Engineer: The target is a TrmB family transcriptional regulator from Halobacteria, possibly a single domain of it, and the binder is an 86-residue minibinder.

Target sequence: MTELPADLSSPRGKLVYLYLATHGAVEEDDLCEGLGMKRISLYSILQTLREAGHVERVESRYALA

Starting binder: MSKAELARERREVENMKRVFADILKHLSPSVDISGVPSMSIKEAVAYLQSQLRKLLAEDPAKYRSLFEFMMSVLNEAGAIDEALNQ

Structure prediction before any mutation:
Amino acid sequence: MTELPADLSSPRGKLVYLYLATHGAVEEDDLCEGLGMKRISLYSILQTLREAGHVERVESRYALA
Amino acid sequence: MSKAELARERREVENMKRVFADILKHLSPSVDISGVPSMSIKEAVAYLQSQLRKLLAEDPAKYRSLFEFMMSVLNEAGAIDEALNQ
């Protein structure tokens, strides 16, 4: 693990990270359901995590990078 | 903070409680989270932290890398709840 998530700034961002760390690669719809988040909010958090290098998207699935 | 904003923030903290419990149950199916929905945020944070400490003690290799991060999330949820109750 070359980078720790110490740069995560919000509890919701940390929860998204944890969800992926514990569930592996997850379909976008399943993330919305599992996290109980509106899609627009989830996309914003996922974009932040992707820009920080913590999350990657392959087709419709998100996973820790 | 308006009444509407406060209600939204309380719902978000309640959702954090549920999601965290689900994550912990996913990591260890033997954890009992059935009582968590009826707990206050303060009670749930204390309970889930206690469960996490127990899991670390039982299987350090599995939980060591996640422990401090998970504790941090619970501490933050508790702090948000305290601020909302001011």
């Amino acid at each position: 693990m070359t980078e720790l998530p110490a740069d995560l700034s919000s509890p919701r961002g940390k929860l998204v990270y944890l969800y992926l760390a514990t569930h592996g690669a997850v379909e976008e719809d399943d993330l919305c359901e599992g996290l109980g988040m509106k899609r627009i909010s989830l996309y914003s958090i996922l974009q932040t995590l992707r820009e920080a290098g913590h999350v990657e998207r392959v087709e419709s699935r998100y996973a820790l990078a | 903070m308006s009444k509407a904003e406060l209600a939204r923030e309380r719902r978000e903290v309640e959702n954090m409680k549920r999601v965290f419990a689900d994550i912990l149950k996913h990591l260890s199916p033997s954890v009992d989270i059935s009582g968590v929905p009826s707990m206050s945020i303060k009670e749930a944070v204390a309970y889930l932290q206690s469960q996490l400490r127990k899991l670390l003690a039982e299987d350090p290799a599995k939980y060591r890398s996640l422990f401090e991060f998970m504790m941090s999330v619970l501490n933050e949820a508790g702090a948000i709840d305290e601020a909302l109750n001011q």

Where do they meet?

Analyst: Binder helices 1 and 3 lie against a mostly helical site. The target offers a hydrophobic patch that includes Pro11, Leu15, Leu18 and Leu35, along with charged Lys14 and polar Thr22 and His23. All structures and outcomes here are computed, with each verdict coming from a predicted interface rather than an experiment.

Engineer: Each round alters the best design so far, the template. What does E76D do to the starting binder?

Analyst: Predicted affinity is much higher, and this becomes the template. In binder helix 3, Asp76 keeps the salt bridge that glutamate makes with target Lys14 and also touches target Pro11, while binder Met16 loses target Leu15. The shorter side chain probably holds its charge in a better position.

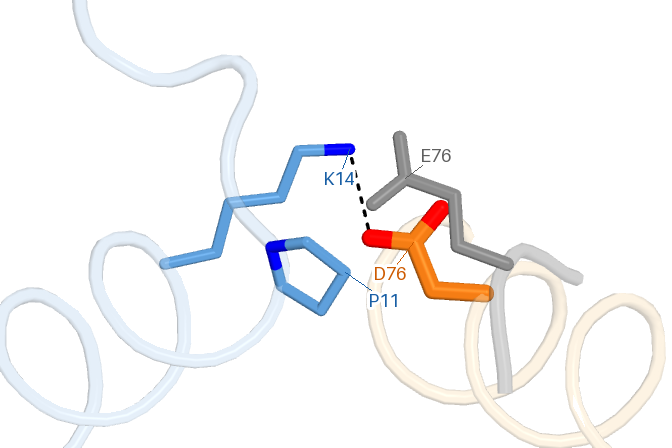
E76D beside target Pro11 and Lys14, with the old side chain gray, the new one orange and target residues blue. Throughout, dashed lines are the polar contacts of just the one model drawn; the text counts only contacts that most of the models share.

Engineer: How about L66V, in the same helix?

Analyst: Computed binding goes down, so leucine stays. Binder Leu66 only grazes target Thr22, and valine has no stable contact. Its shorter reach or weaker preference for helices may be responsible.

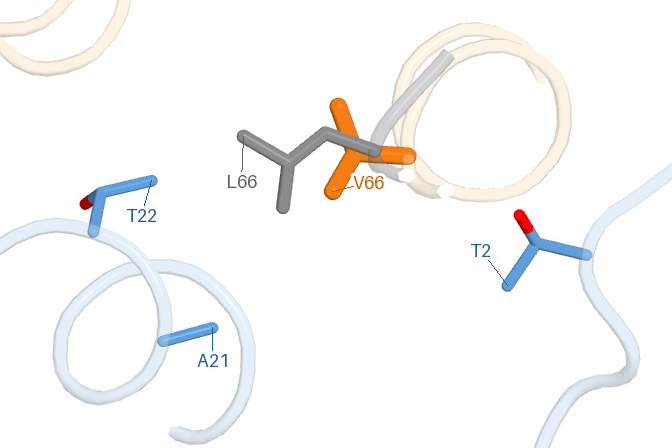
L66V with target Thr2, Ala21 and Thr22.

Engineer: What happens with R18G+V19G+F20W+M70Q?

Analyst: The modelled interface deteriorates sharply, and the set is dropped. In the template, binder Val19 meets target Leu15 and Leu35, binder Phe20 and Met70 cover target Leu18, and binder Arg18 skims target residues 33 to 36. The variant cannot be placed reliably. Adjacent glycines could loosen helix 1 while hydrophobic packing is lost, but no single change can be blamed.

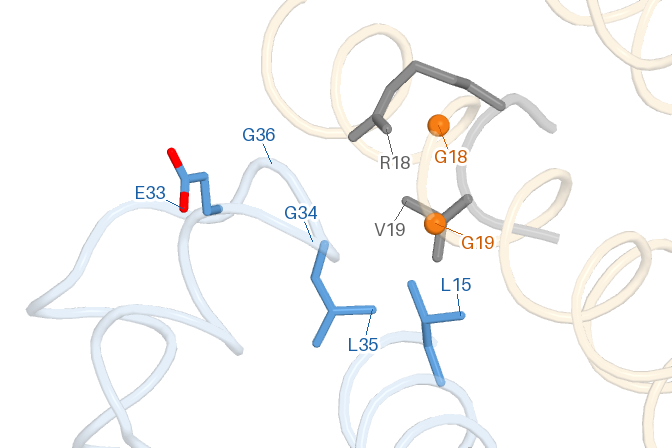
V19G and R18G with target Leu15, Glu33, Gly34, Leu35 and Gly36.

Engineer: And L27Y, in helix 1?

Analyst: It is expected to reduce affinity greatly, so the template stands. Binder Leu27 rests against target Thr22, whereas tyrosine reaches target Met1. Other contacts shift too: binder Asn15 loses its hydrogen bond to the target Leu35 backbone, binder Ile23 loses target Tyr19, and binder Phe20 moves from target Leu18 to Leu15. The ring seems hard to accommodate among these neighbours.

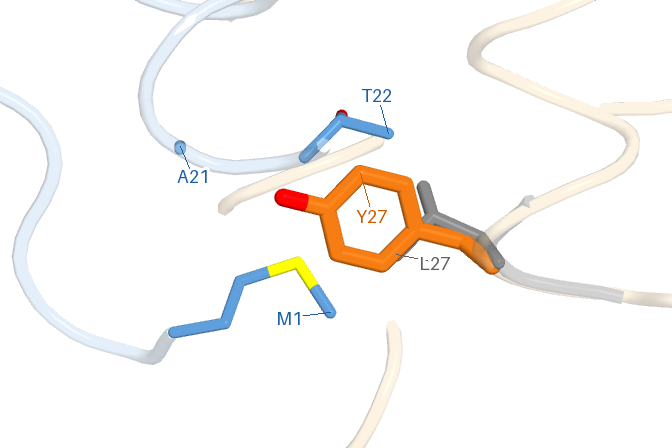
L27Y with target Met1, Ala21 and Thr22, the old binder superimposed on the new pose.

Engineer: What does S72D give?

Analyst: Predicted affinity is lower, and serine remains. Binder Ser72, in helix 3, only brushes target Lys14, while aspartate forms a salt bridge with it. Binder Asp76 already pairs with that lysine, so another negative charge a turn away may cost more in repulsion and lost hydration than it returns.

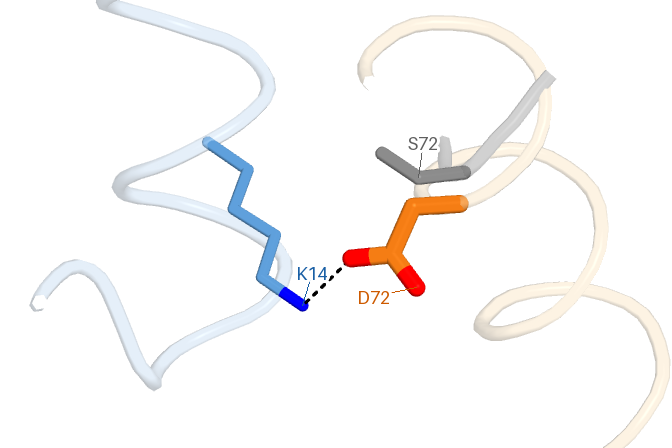
S72D beside target Lys14.

Engineer: How does I23T fare?

Analyst: It is predicted to be very damaging and is set aside. From helix 1, binder Ile23 nestles against target Leu18, Tyr19 and Thr22. Threonine loses the tyrosine, and a new hydrogen bond from binder Arg18 to the target Gly34 backbone does not compensate. This spot apparently suits a larger, nonpolar side chain.

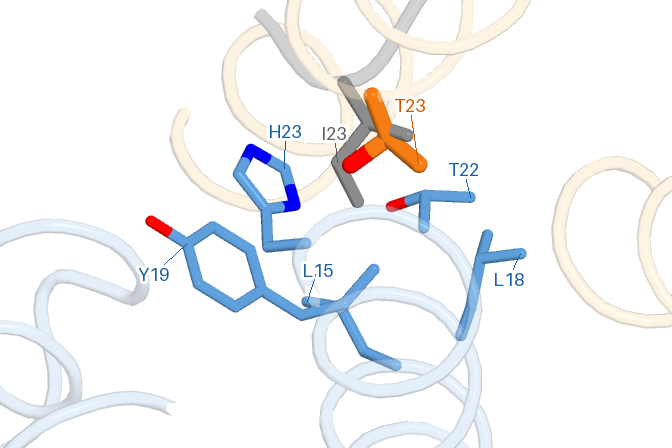
I23T among target Leu15, Leu18, Tyr19, Thr22 and His23.

Engineer: What comes of A7E+L24A+H26R+E68N?

Analyst: The modelled interface deteriorates, so none is carried forward. Only binder position 26 has steady target contacts. Arginine there keeps histidine's hydrogen bond to the target Thr22 backbone and its contact with target His23, and adds packing against Thr22. The contacts do not explain the decline.

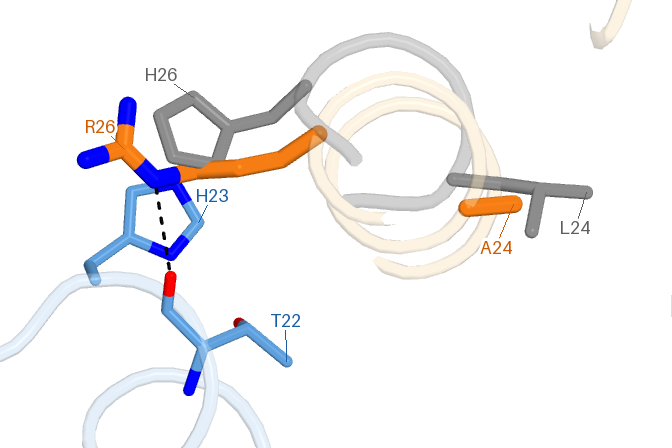
H26R and L24A with target Thr22 and His23.

Engineer: And E9K?

Analyst: Computed binding is essentially unchanged, and the template keeps Glu9. Neither side chain at this helix 1 position engages the target, which probably explains why reversing the charge matters so little.

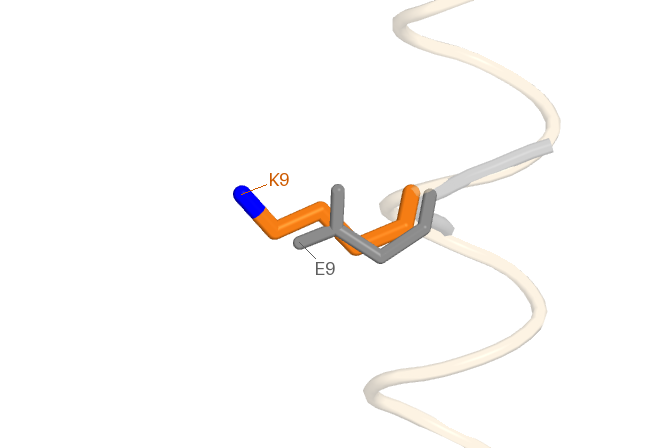
E9K, with no target residue close enough to draw.

Engineer: This round combines R18K+H26R+Q49M+A61K. What is the result?

Analyst: Predicted affinity is far lower, and the template is retained. Binder Lys18 gives up arginine's light contact with target residues 33 to 36, while binder Arg26 again meets target Thr22 and His23. Binder positions 49 and 61 have no lasting target contact before or after. Losing Arg18 may matter, but this combination cannot establish that.

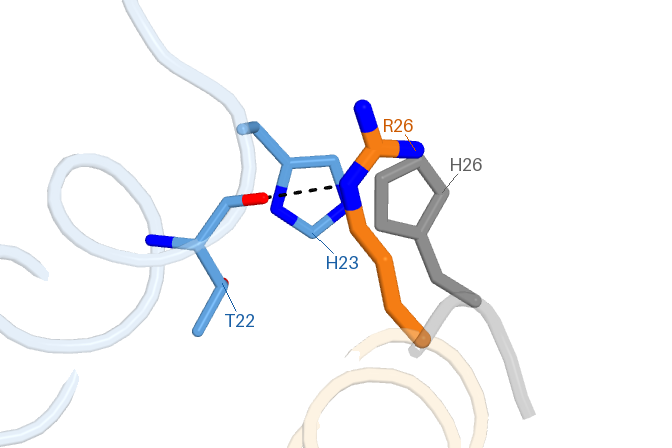
H26R beside target Thr22 and His23.

Engineer: What about F69M, in helix 3?

Analyst: The modelled interface improves, and Met69 enters the template. Binder Phe69 contacts target Leu4, Leu8, Lys14, Tyr17 and Leu18. Methionine trades Leu8 and Lys14 for target Thr2, Glu3 and Ala21. Binder Ser65 also gains a hydrogen bond to target Thr2, and binder Leu66 and Val73 settle against target Thr22 and Leu18, respectively. A flexible hydrophobic chain may fit between the target's helix and N-terminal segment better than a rigid ring.

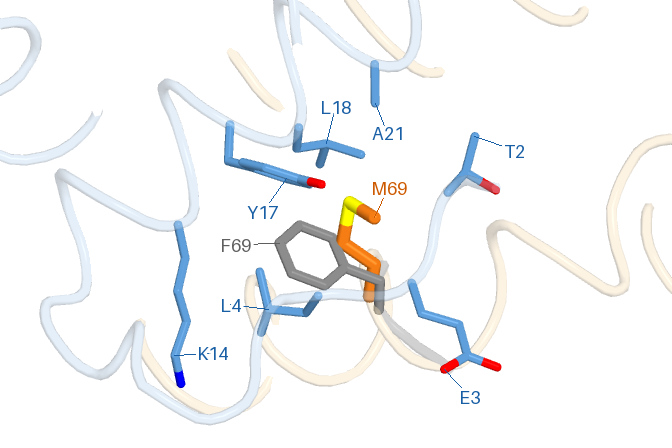
F69M with target Thr2, Glu3, Leu4, Lys14, Tyr17, Leu18 and Ala21.

Engineer: How does F20L compare with that template?

Analyst: It is predicted to be tolerated, with no clear gain, so Phe20 stays. In binder helix 1, phenylalanine touches target Leu18, whereas leucine touches target Leu15. One hydrophobic contact seems to substitute for another, with gains and losses elsewhere roughly balancing.

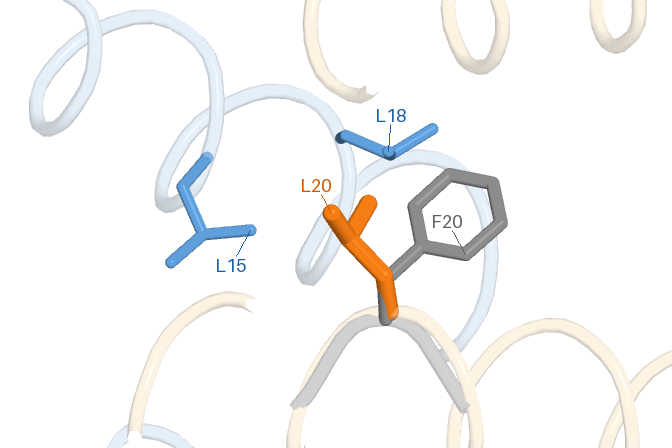
F20L beside target Leu15 and Leu18.

Engineer: What follows from R18K+H26R+I33T+D76E?

Analyst: Computed binding goes down steeply, and the set is discarded. Binder Lys18 only brushes target Gly34, binder Arg26 keeps the backbone hydrogen bond, and binder loop position 33 stays out of contact. Binder Glu76 retains the salt bridge and touches target Pro11, but loses packing against target Lys14. That fits the earlier preference for aspartate, although the other changes may contribute.

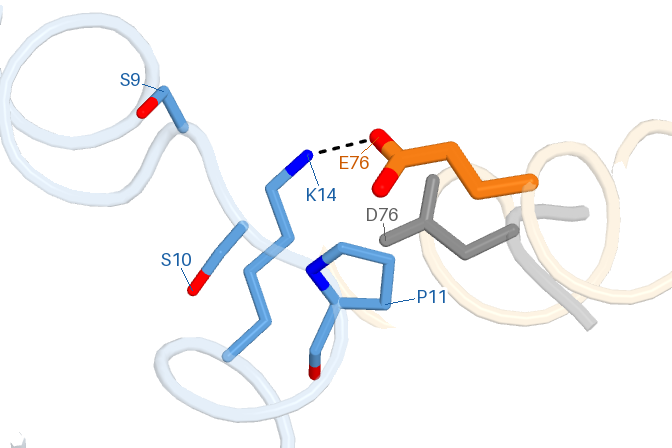
D76E with target Ser9, Ser10, Pro11 and Lys14.

Engineer: And E68N by itself?

Analyst: Predicted affinity is about the same, so the template does not change. Neither residue at this helix 3 position holds a target contact. Binder Ser65 loses its hydrogen bond to target Thr2, which suggests that bond is worth little.

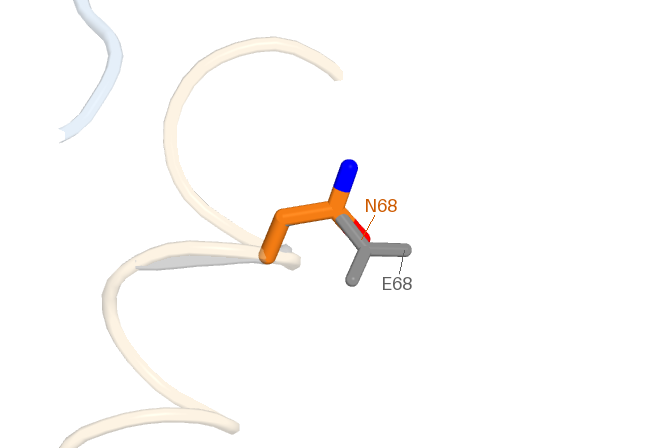
E68N, with no target residue within drawing range.

Engineer: What does F20L+L27Y+E68N+S72N do?

Analyst: It is expected to enhance affinity, and all four changes join the template. Binder Leu20 takes target Leu15 in place of Leu18, binder Tyr27 takes target Met1 in place of Thr22, and binder Asn68 grazes target Glu3. Binder Asn72 keeps serine's hydrogen bond to target Lys14 and adds contact with target Leu4, without the charge aspartate brings.

Separately, F20L and E68N are neutral, and L27Y is strongly unfavorable in an earlier template. Perhaps Leu20 or Met69 helps the binder accommodate tyrosine, or Asn72 supplies the gain. The credit belongs to the combination.

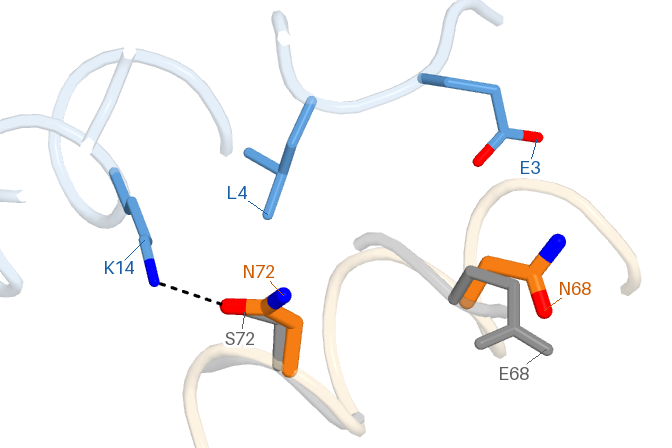
S72N and E68N with target Glu3, Leu4 and Lys14.

Engineer: How about H26W+S65N+L66V+D76N?

Analyst: The modelled interface deteriorates badly, leaving the template as it is. Binder Trp26 lacks the hydrogen bond to the target Thr22 backbone, and binder Asn76 replaces the salt bridge to target Lys14 with a hydrogen bond. Binder position 65 shifts from target Met1 to Thr2, and Val66 loses leucine's faint contacts. Weakened polar anchoring is a plausible cause, though it is not isolated here.

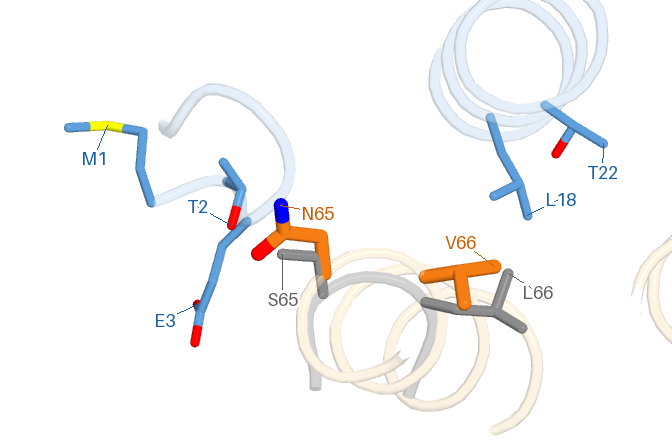
S65N and L66V with target Met1, Thr2, Glu3, Leu18 and Thr22.

Engineer: What is the effect of S65W?

Analyst: Computed binding goes down, so serine is kept. Binder Ser65 lies against target Met1, whereas tryptophan meets target Ala21. Binder Tyr27 gains a hydrogen bond to target Thr22, but binder His26 loses its own, and binder Ile23 loses contact with that threonine. The bulky ring may nudge the neighbouring interface out of place.

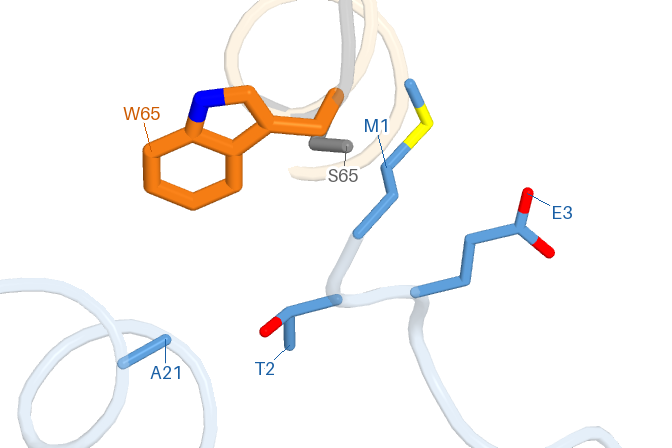
S65W with target Met1, Thr2, Glu3 and Ala21.

Engineer: And V19F, in helix 1?

Analyst: Predicted affinity is much lower, and valine stays. Phenylalanine keeps valine's contacts with target Leu15 and Leu35 and adds target Tyr19. However, binder Asn15 and Arg18 lose their hydrogen bonds to the target backbone at Leu35 and Gly34. The larger side chain probably props this stretch of helix away from the target.

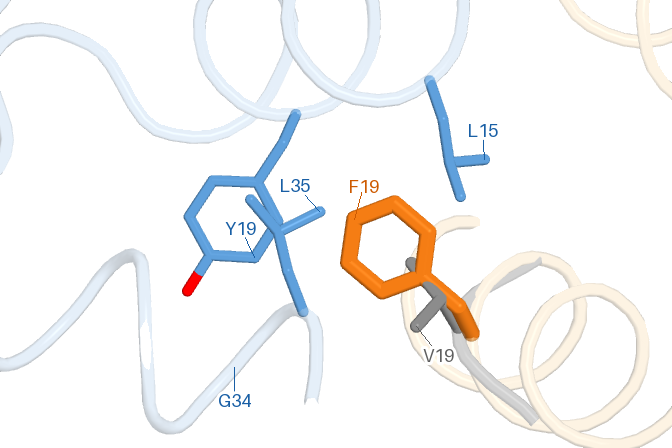
V19F among target Leu15, Tyr19, Gly34 and Leu35.

Engineer: Which design ranks highest overall?

Analyst: The one carrying F20L+L27Y+E68N+F69M+S72N+E76D. Its predicted affinity is far higher than the starting binder's, and its interface is modelled with confidence.

Its sequence: MSKAELARERREVENMKRVLADILKHYSPSVDISGVPSMSIKEAVAYLQSQLRKLLAEDPAKYRSLFNMMMNVLNDAGAIDEALNQ

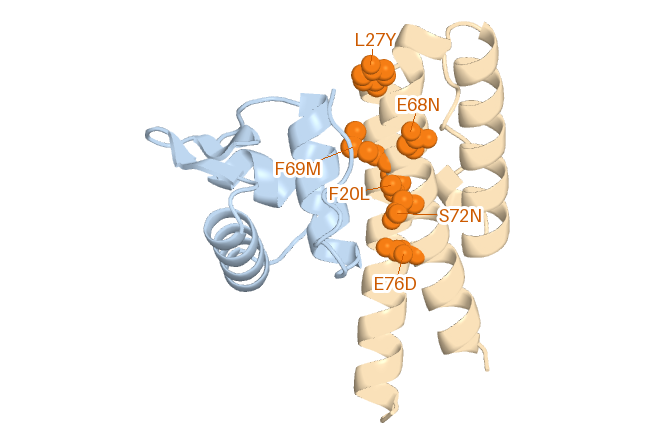
The whole final complex, with the target pale blue, the binder pale orange and side chains that differ from the start as orange spheres.

Engineer: So what does this target want from a binder?

Analyst: The predictions favor closely fitted hydrophobic side chains surrounded by polar anchors. On binder helix 1, that means compact Val19 against target Leu15 and Leu35, and nonpolar Ile23 against target Leu18, Tyr19 and Thr22. Binder position 20 accepts leucine or phenylalanine. Binder Asn15, Arg18 and His26 hydrogen bond to the target backbone, though their individual worth is not isolated.

On helix 3, the predictions favor short, acidic Asp76 at target Lys14 and flexible Met69 between the target's N-terminal segment and helix. Neutral, polar serine or asparagine suits binder position 72, while binder Met70, Val73 and Ile80 supply further packing.

They disfavor aromatic bulk at binder positions 19 and 65, threonine at 23, valine at 66 and another acid at 72. Tyrosine at 27 is favored only in combination with other changes. An added contact is best judged by what happens to the packing and hydrogen bonds around it.